Side-chain substitutions in a minibinder against a bacterial SH3b domain-containing protein

The binder covers a compact, largely nonpolar surface on a bacterial SH3b domain-containing protein. Strands supply an isoleucine, a phenylalanine, an alanine and a glutamine, and the loop between them presents a second phenylalanine, a lysine and a proline. All structures and binding effects described here are computed predictions, and none has been measured.

Target sequence: MKKQIYTLFFLIFFVSCNATAETFLSLKKNKVNVRYGPSFDSDVKYVYKKINLPLKQIDKKENFRRIIDMKNNSGWIHVSQLKNNNSVISTDLKILFKKPSSFAKPIAQLKKGRLLIVKECKKKWCSVETGKFTGWVDKENLWGISK

Starting binder sequence: MSSEEEKEKEQEKAFKVFMKLLKKQPNYEKKLKEFESIFEEGDSRAFLFLFWKVIDGASEETKDFISSRGKSPEEMFDSFKKNFKKYLEEQ

Folding the sequences together gives this model.
């Protein structure tokens, strides 16, 4: 019957209307269990040992969040071990500048994979802290920034 | 005078100021060879770090003038490369 065919097509079109927002979290502690499932009864899959590490939230259930890191490792973390995202990771070599300008004095060269604590972001620039350095990086090639 | 000719003259002036600062640097001959290698390889990041090492002691006005030549860091690099080549040819 023609009526049921149109109903099926109508449902298919509704499925394509997804809002995708990237939500990032950071590790609150320097030793955090990642579990196979959203329960304290689920076995520990691995342990993160890097406070502030940025993680993309990909699911949630009750007080657990399913996260994925930059290397595509995933699992469930209890919310008591997470905080609002405060960091990014460089995905390529970056220059840390004294001012938010590519004409400014360079402070340091930051290798790929470096964790940067974000103090604030303005337009195309973020003020960051990493190790003993503080300065500005452009937003290009950073993992942990909402797109 | 055209906008392009005015830009080139300002770039040449900036390069001359830079060369005066470079000639005063400790290990001038070594730094000169480093810039030659940097320009040959097209290593604009290495250029930026060594350039600022050379100019760091200059006044803020001087640093602003010589570090902002061009519409982009790439244009600045290309301008200095061009003028450096001329300098070497003139000895």

The binder has 91 residues, and every residue mentioned from L93 upward belongs to the target. Binder helix 3 lays R45, L48, F49, W52 and D56 across the site, while P73 and M76 of helix 5 meet target F103. Each step is compared with the working design, the best variant up to that point.

Step 1 makes R45L in helix 3, where the arginine rests against target L93 and I95. Predicted affinity is essentially unchanged, and R45 stays. The leucine keeps I95 and trades L93 for Q109, which suggests that this position can do without a positive charge.

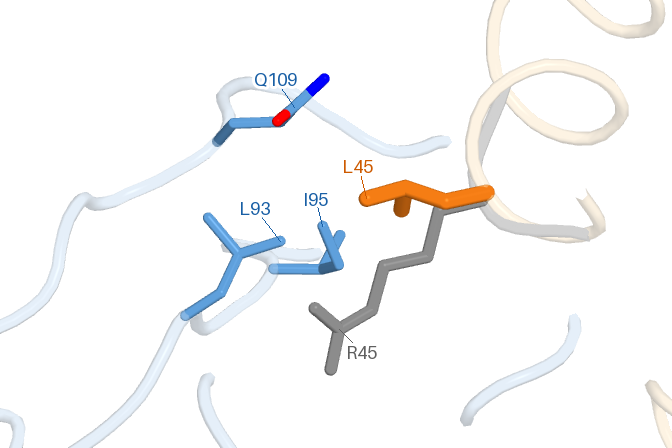
R45L beside target L93, I95 and Q109, with the old side chain in gray, the new one in orange and target residues in blue. These views use one predicted model apiece and draw its polar contacts as dashes; some don't hold up in repeat predictions, and the text doesn't count them.

Step 2, S67W+K71W, replaces a helix 4 serine and a loop lysine that both graze target F103. The variant is a far poorer predicted binder. It has no reliable placement on the target, perhaps because there is too little room here for one or both indole rings.

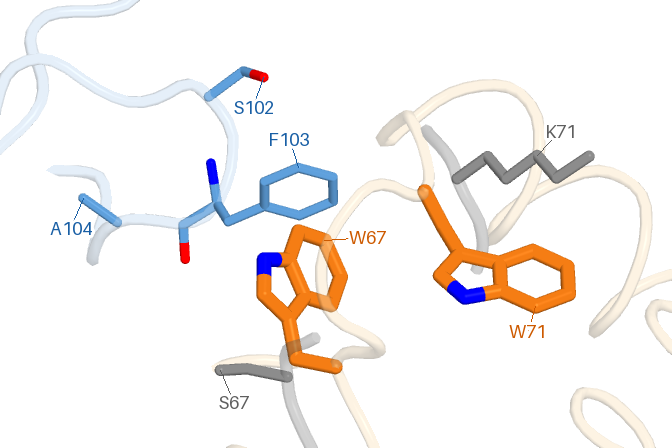
S67W+K71W with target S102, F103 and A104.

In step 3, L48V+W52D alters the middle of helix 3, where L48 lies against target F97 and P106 and W52 covers A104, K105 and P106. Predicted affinity is much lower. No dependable complex emerges. Both substitutions remove nonpolar surface next to P106, a likely cause, although their shares cannot be separated here.

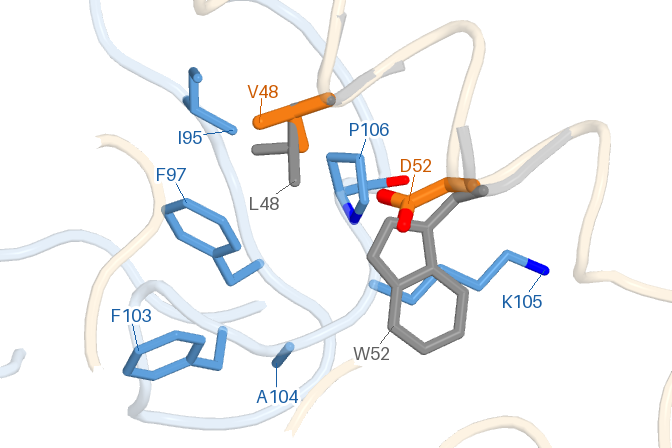
L48V+W52D with target F97, A104, K105 and P106.

Step 4 is W52M+S67L, replacing the tryptophan over target A104 to P106 and the serine at the edge of F103. This gives a much poorer predicted binder, with no trustworthy bound position. Both new residues are hydrophobic, so hydrophobicity alone seems insufficient, and a flexible methionine may be a poor stand-in for a flat ring.

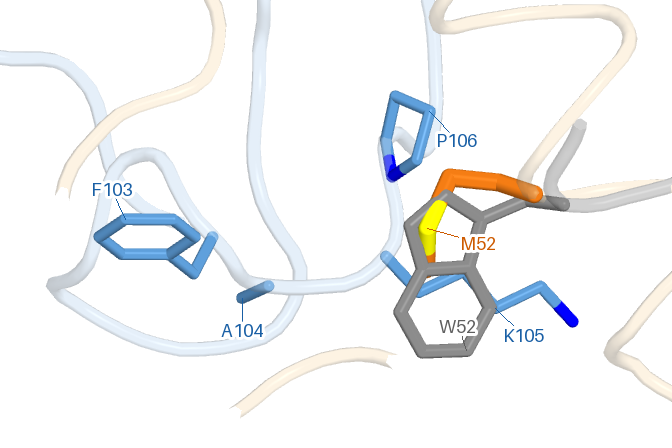
W52M with target F103, A104, K105 and P106.

Step 5 applies W52D alone to the same tryptophan on the target loop. Predicted affinity is far lower, and the binder cannot be placed with confidence. This substitution is therefore damaging even without L48V. Aspartate probably fails to cover the proline and the lysine's hydrocarbon stem, and its charge is costly to bury.

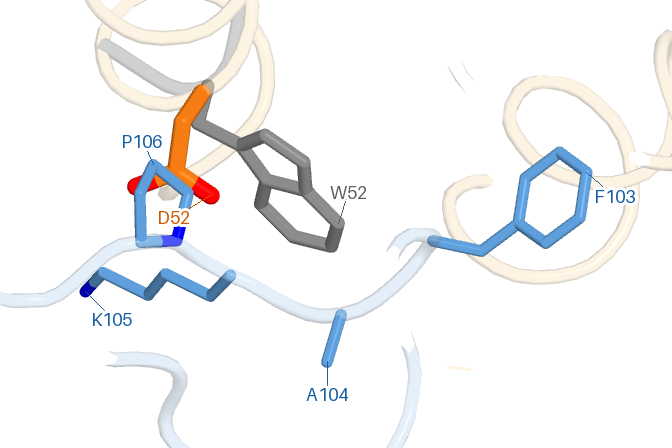
W52D next to target F103 through P106.

Step 6 makes R45I, replacing the arginine that touches target L93 and I95. Predicted affinity is higher, and R45I enters the working design. Isoleucine meets I95 and Q109, as leucine does in step 1, so the contacts do not explain the difference. Its branch close to the backbone may fit the strand surface more closely.

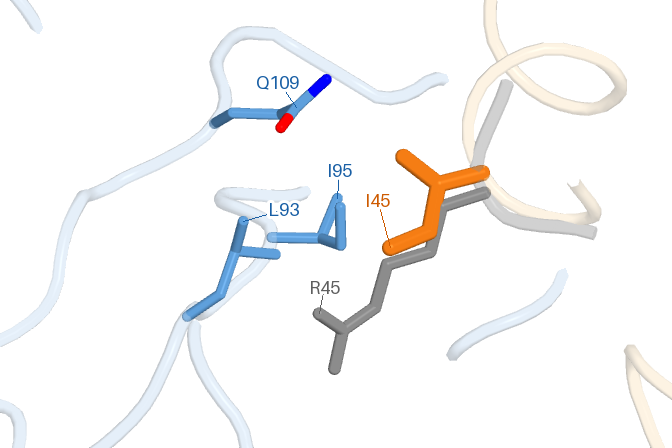
R45I with target L93, I95 and Q109.

Step 7 brings in F51K+G70F. F51 in helix 3 has no lasting target contact, and G70 in a binder loop only brushes F103. The result is a better predicted binder, and both substitutions are carried forward. Neither new residue makes firmer contact than its predecessor, but binder S67 now sits against F103. The benefit may be an indirect settling of the binder around that ring, and it cannot be assigned to either substitution.

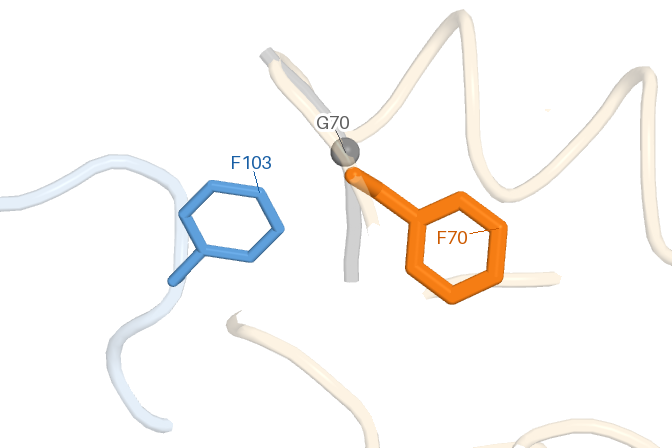
G70F near target F103.

Step 8 tries L48F+W52Y. In the working design, L48 contacts target F97 and P106, while W52 covers A104 to P106 and hydrogen bonds to the A104 backbone. Predicted affinity is much lower. The binder shifts: F48 adds I95, I45 moves to P106, and K51 reaches F103 and the S102 backbone. Meanwhile Y52 lacks the hydrogen bond and the P106 contact, F49 leaves A108, and both I45 and F49 leave Q109. The extra bulk at 48 may lever the helix off that strand.

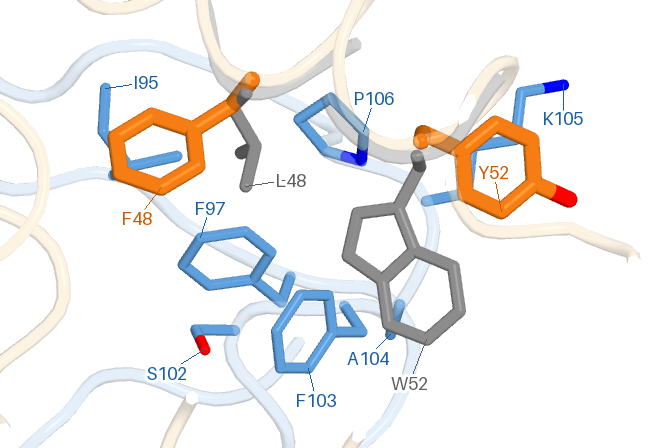
L48F+W52Y with target I95, F97 and S102 through P106.

Step 9, K53D, reverses the charge of a helix 3 residue with no persistent target contact. Predicted affinity stays about level, and K53 is retained. The aspartate also stays clear of the target, which probably explains why the reversal matters so little.

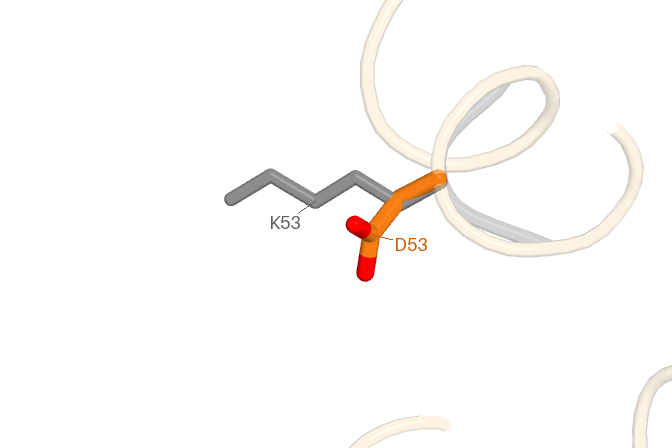
K53D, with no target residue near enough to be shown.

In step 10, I45K+S72Q replaces the isoleucine, which now rests on target Q109, and a loop serine that skims F103. The pair makes a poorer predicted binder. K45 turns to L93 and I95, as the original arginine does, while Q72 remains marginal. A preference for isoleucine over long charged side chains at 45 would fit, though S72Q may contribute.

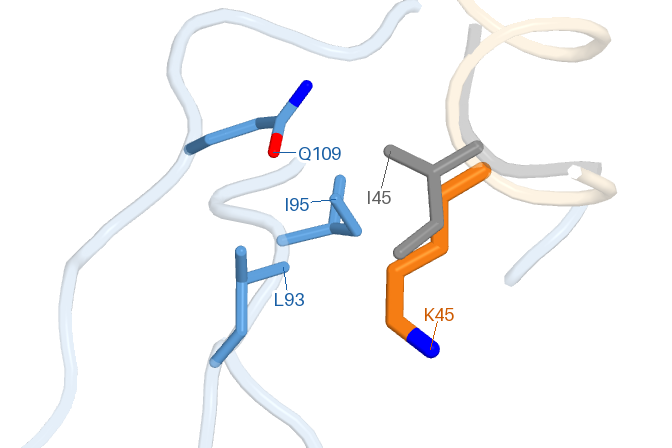
I45K with target L93, I95 and Q109.

Step 11 makes W52V, exchanging the ring that spans target A104 to P106 and bonds to the A104 backbone. The outcome is a far lower predicted affinity, with no convincing bound arrangement. Valine is nonpolar but is probably too short to cover the loop, and its side chain cannot hydrogen bond.

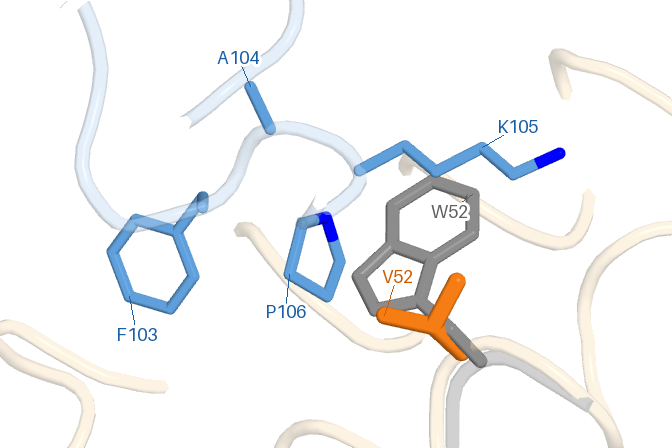
W52V beside target F103 through P106.

Step 12, W52Y+K53E, changes that same loop-covering tryptophan and its neighbor, which has no stable target contact. This variant is a better predicted binder and becomes the working design. Y52 keeps A104, K105 and P106 without the backbone hydrogen bond, and E53 stays off the target. Ring coverage thus seems to matter more than that bond, and the loss in step 8 may stem from pairing tyrosine with F48. The contacts do not reveal which substitution brings the gain.

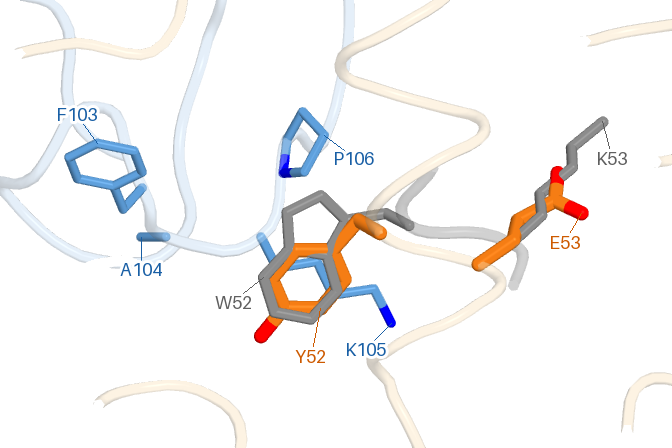
W52Y+K53E with target F103, A104, K105 and P106.

Step 13 is Y52F+F70S, removing the hydroxyl from the ring on target A104 to P106 and shrinking the loop residue that grazes F103. Predicted affinity is lower. Both new residues keep their predecessors' contacts and I45 adds I95, so the contacts leave the loss unexplained. The tyrosine hydroxyl, the bulk at 70, or both may be useful.

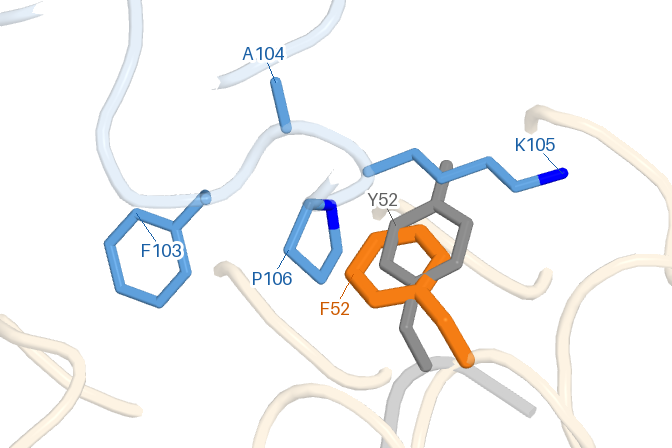
Y52F with target F103 through P106.

Step 14 introduces F49M+K71Y. F49 in helix 3 lies across target P106, A108 and Q109, and K71 is at the fringe of F103. A much poorer predicted binder results. M49 holds only P106, Y71 makes no lasting contact, and the salt bridge from binder D56 to target K105 disappears, although I45 gains I95. The phenyl ring at 49 may brace the helix by spanning loop and strand, but its effect is not isolated.

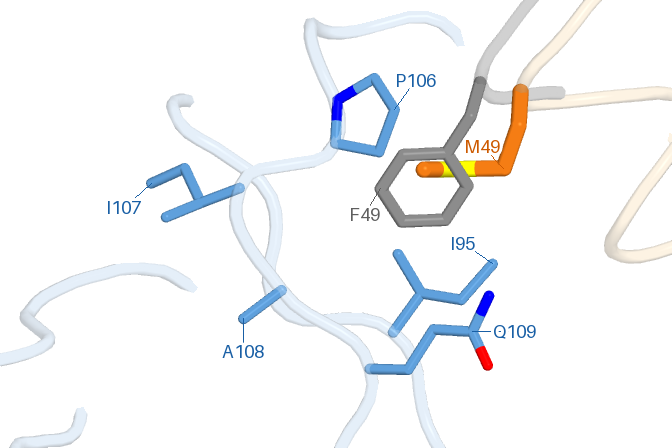
F49M with target I95 and P106 through Q109.

In step 15, F49Y+Y52V changes both rings that meet target P106, one extending to A108 and Q109 and the other to A104 and K105. Predicted affinity is far lower, and the binder's placement is uncertain. Given step 11, valine at 52 could account for this, so little can be concluded about tyrosine at 49.

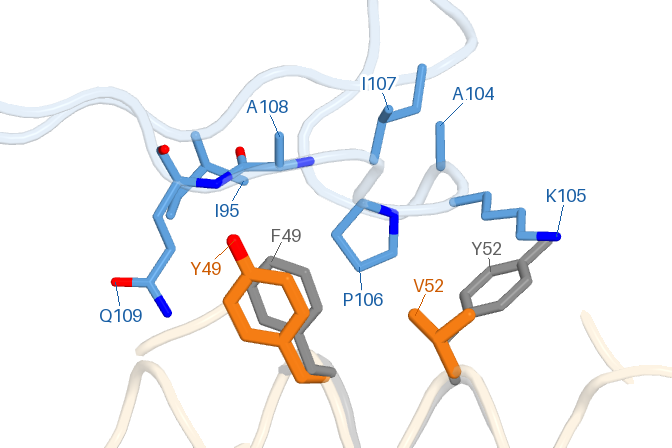
F49Y+Y52V with target I95 and A104 through Q109.

Step 16 makes K51I, at a helix 3 lysine that only lightly touches target F103. The variant is a much poorer predicted binder. I51 has no regular target contact and Y52 picks up F103, which hardly explains so large a loss. Since the gain in step 7 also involves replacing a hydrophobic residue here, position 51 may favor a flexible, charged side chain.

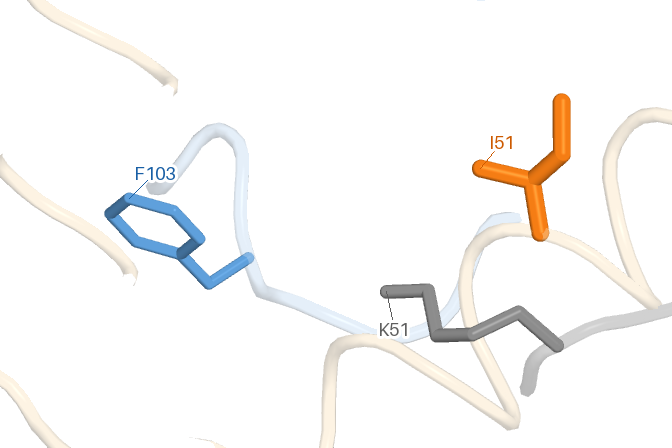
K51I near target F103.

Step 17 tries L48Y+Y52W. L48 now only brushes target I95, F97, S102 and P106, and Y52 covers A104 to P106. Predicted affinity comes out lower. Yet Y48 presses against I95, F97, F103 and P106 and hydrogen bonds to the backbone of S102, F103 and A104, while W52 keeps the loop contacts and I45 adds I95. Crowding or the cost of burying polar groups may offset these additions, and the return to tryptophan may also count.

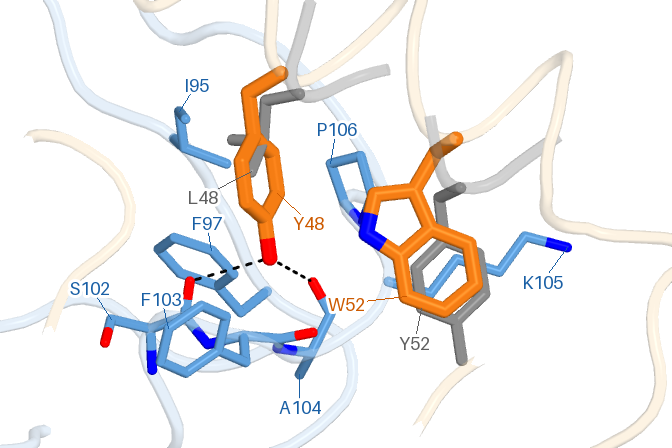
L48Y+Y52W with target I95, F97 and S102 through P106.

Step 18, L48P+Y52L, replaces the same lightly engaged leucine and the tyrosine on target A104 to P106. Predicted affinity is much lower. The binder repositions, with P48 on F97 and L52 just reaching F103 and K105. Binder I55 and I66 find F103 and P73 finds F97, but F49 leaves A108 and Q109 and the D56 salt bridge breaks. Proline probably distorts helix 3, and leucine lacks a ring to cover the loop.

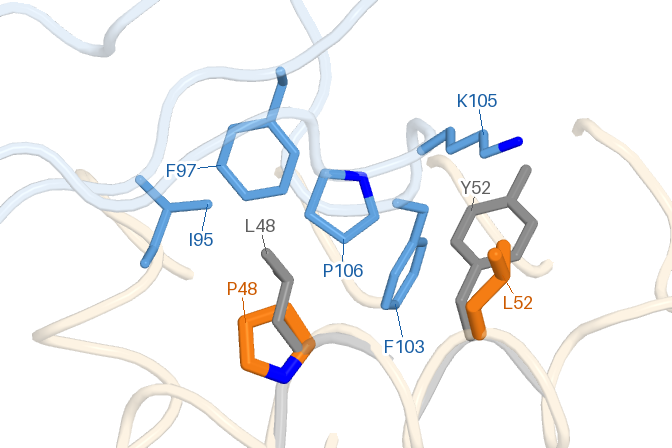
L48P+Y52L with target I95, F97, F103, K105 and P106.

The best design overall is that of step 12, carrying R45I+F51K+W52Y+K53E+G70F. It is a far better predicted binder than the starting design, and its interface is modelled with confidence.

Final binder sequence: MSSEEEKEKEQEKAFKVFMKLLKKQPNYEKKLKEFESIFEEGDSIAFLFLKYEVIDGASEETKDFISSRFKSPEEMFDSFKKNFKKYLEEQ

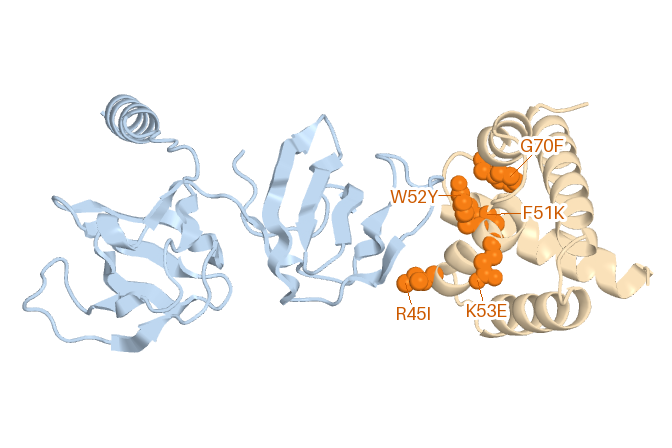
The whole final complex, with the target in pale blue, the binder in pale orange and the side chains that differ from the start as orange spheres.

Against this target, the predictions favor a helix that sets two aromatic rings against P106. Binder position 52 covers A104 to P106, with tyrosine in the best design and tryptophan also workable, while phenylalanine at 49 extends to A108 and Q109. Isoleucine is the preferred residue of those tried at 45, next to Q109, and aspartate at 56 pairs with target K105. Binder S67, P73 and M76 gather around target F103. Lysine is favored over isoleucine at 51 despite its slight contact, whereas F70 and E53 are supported only as members of pairs.

The predictions argue most strongly against a nonaromatic residue at 52, since every variant with one fares far worse. They also favor keeping leucine at 48 and phenylalanine at 49 and avoiding bulky residues at 67 and 71, although that evidence comes from combined substitutions. Extra contacts alone do not raise predicted affinity, and the favored designs hold the target's loop and the strand at A108 and Q109 at the same time.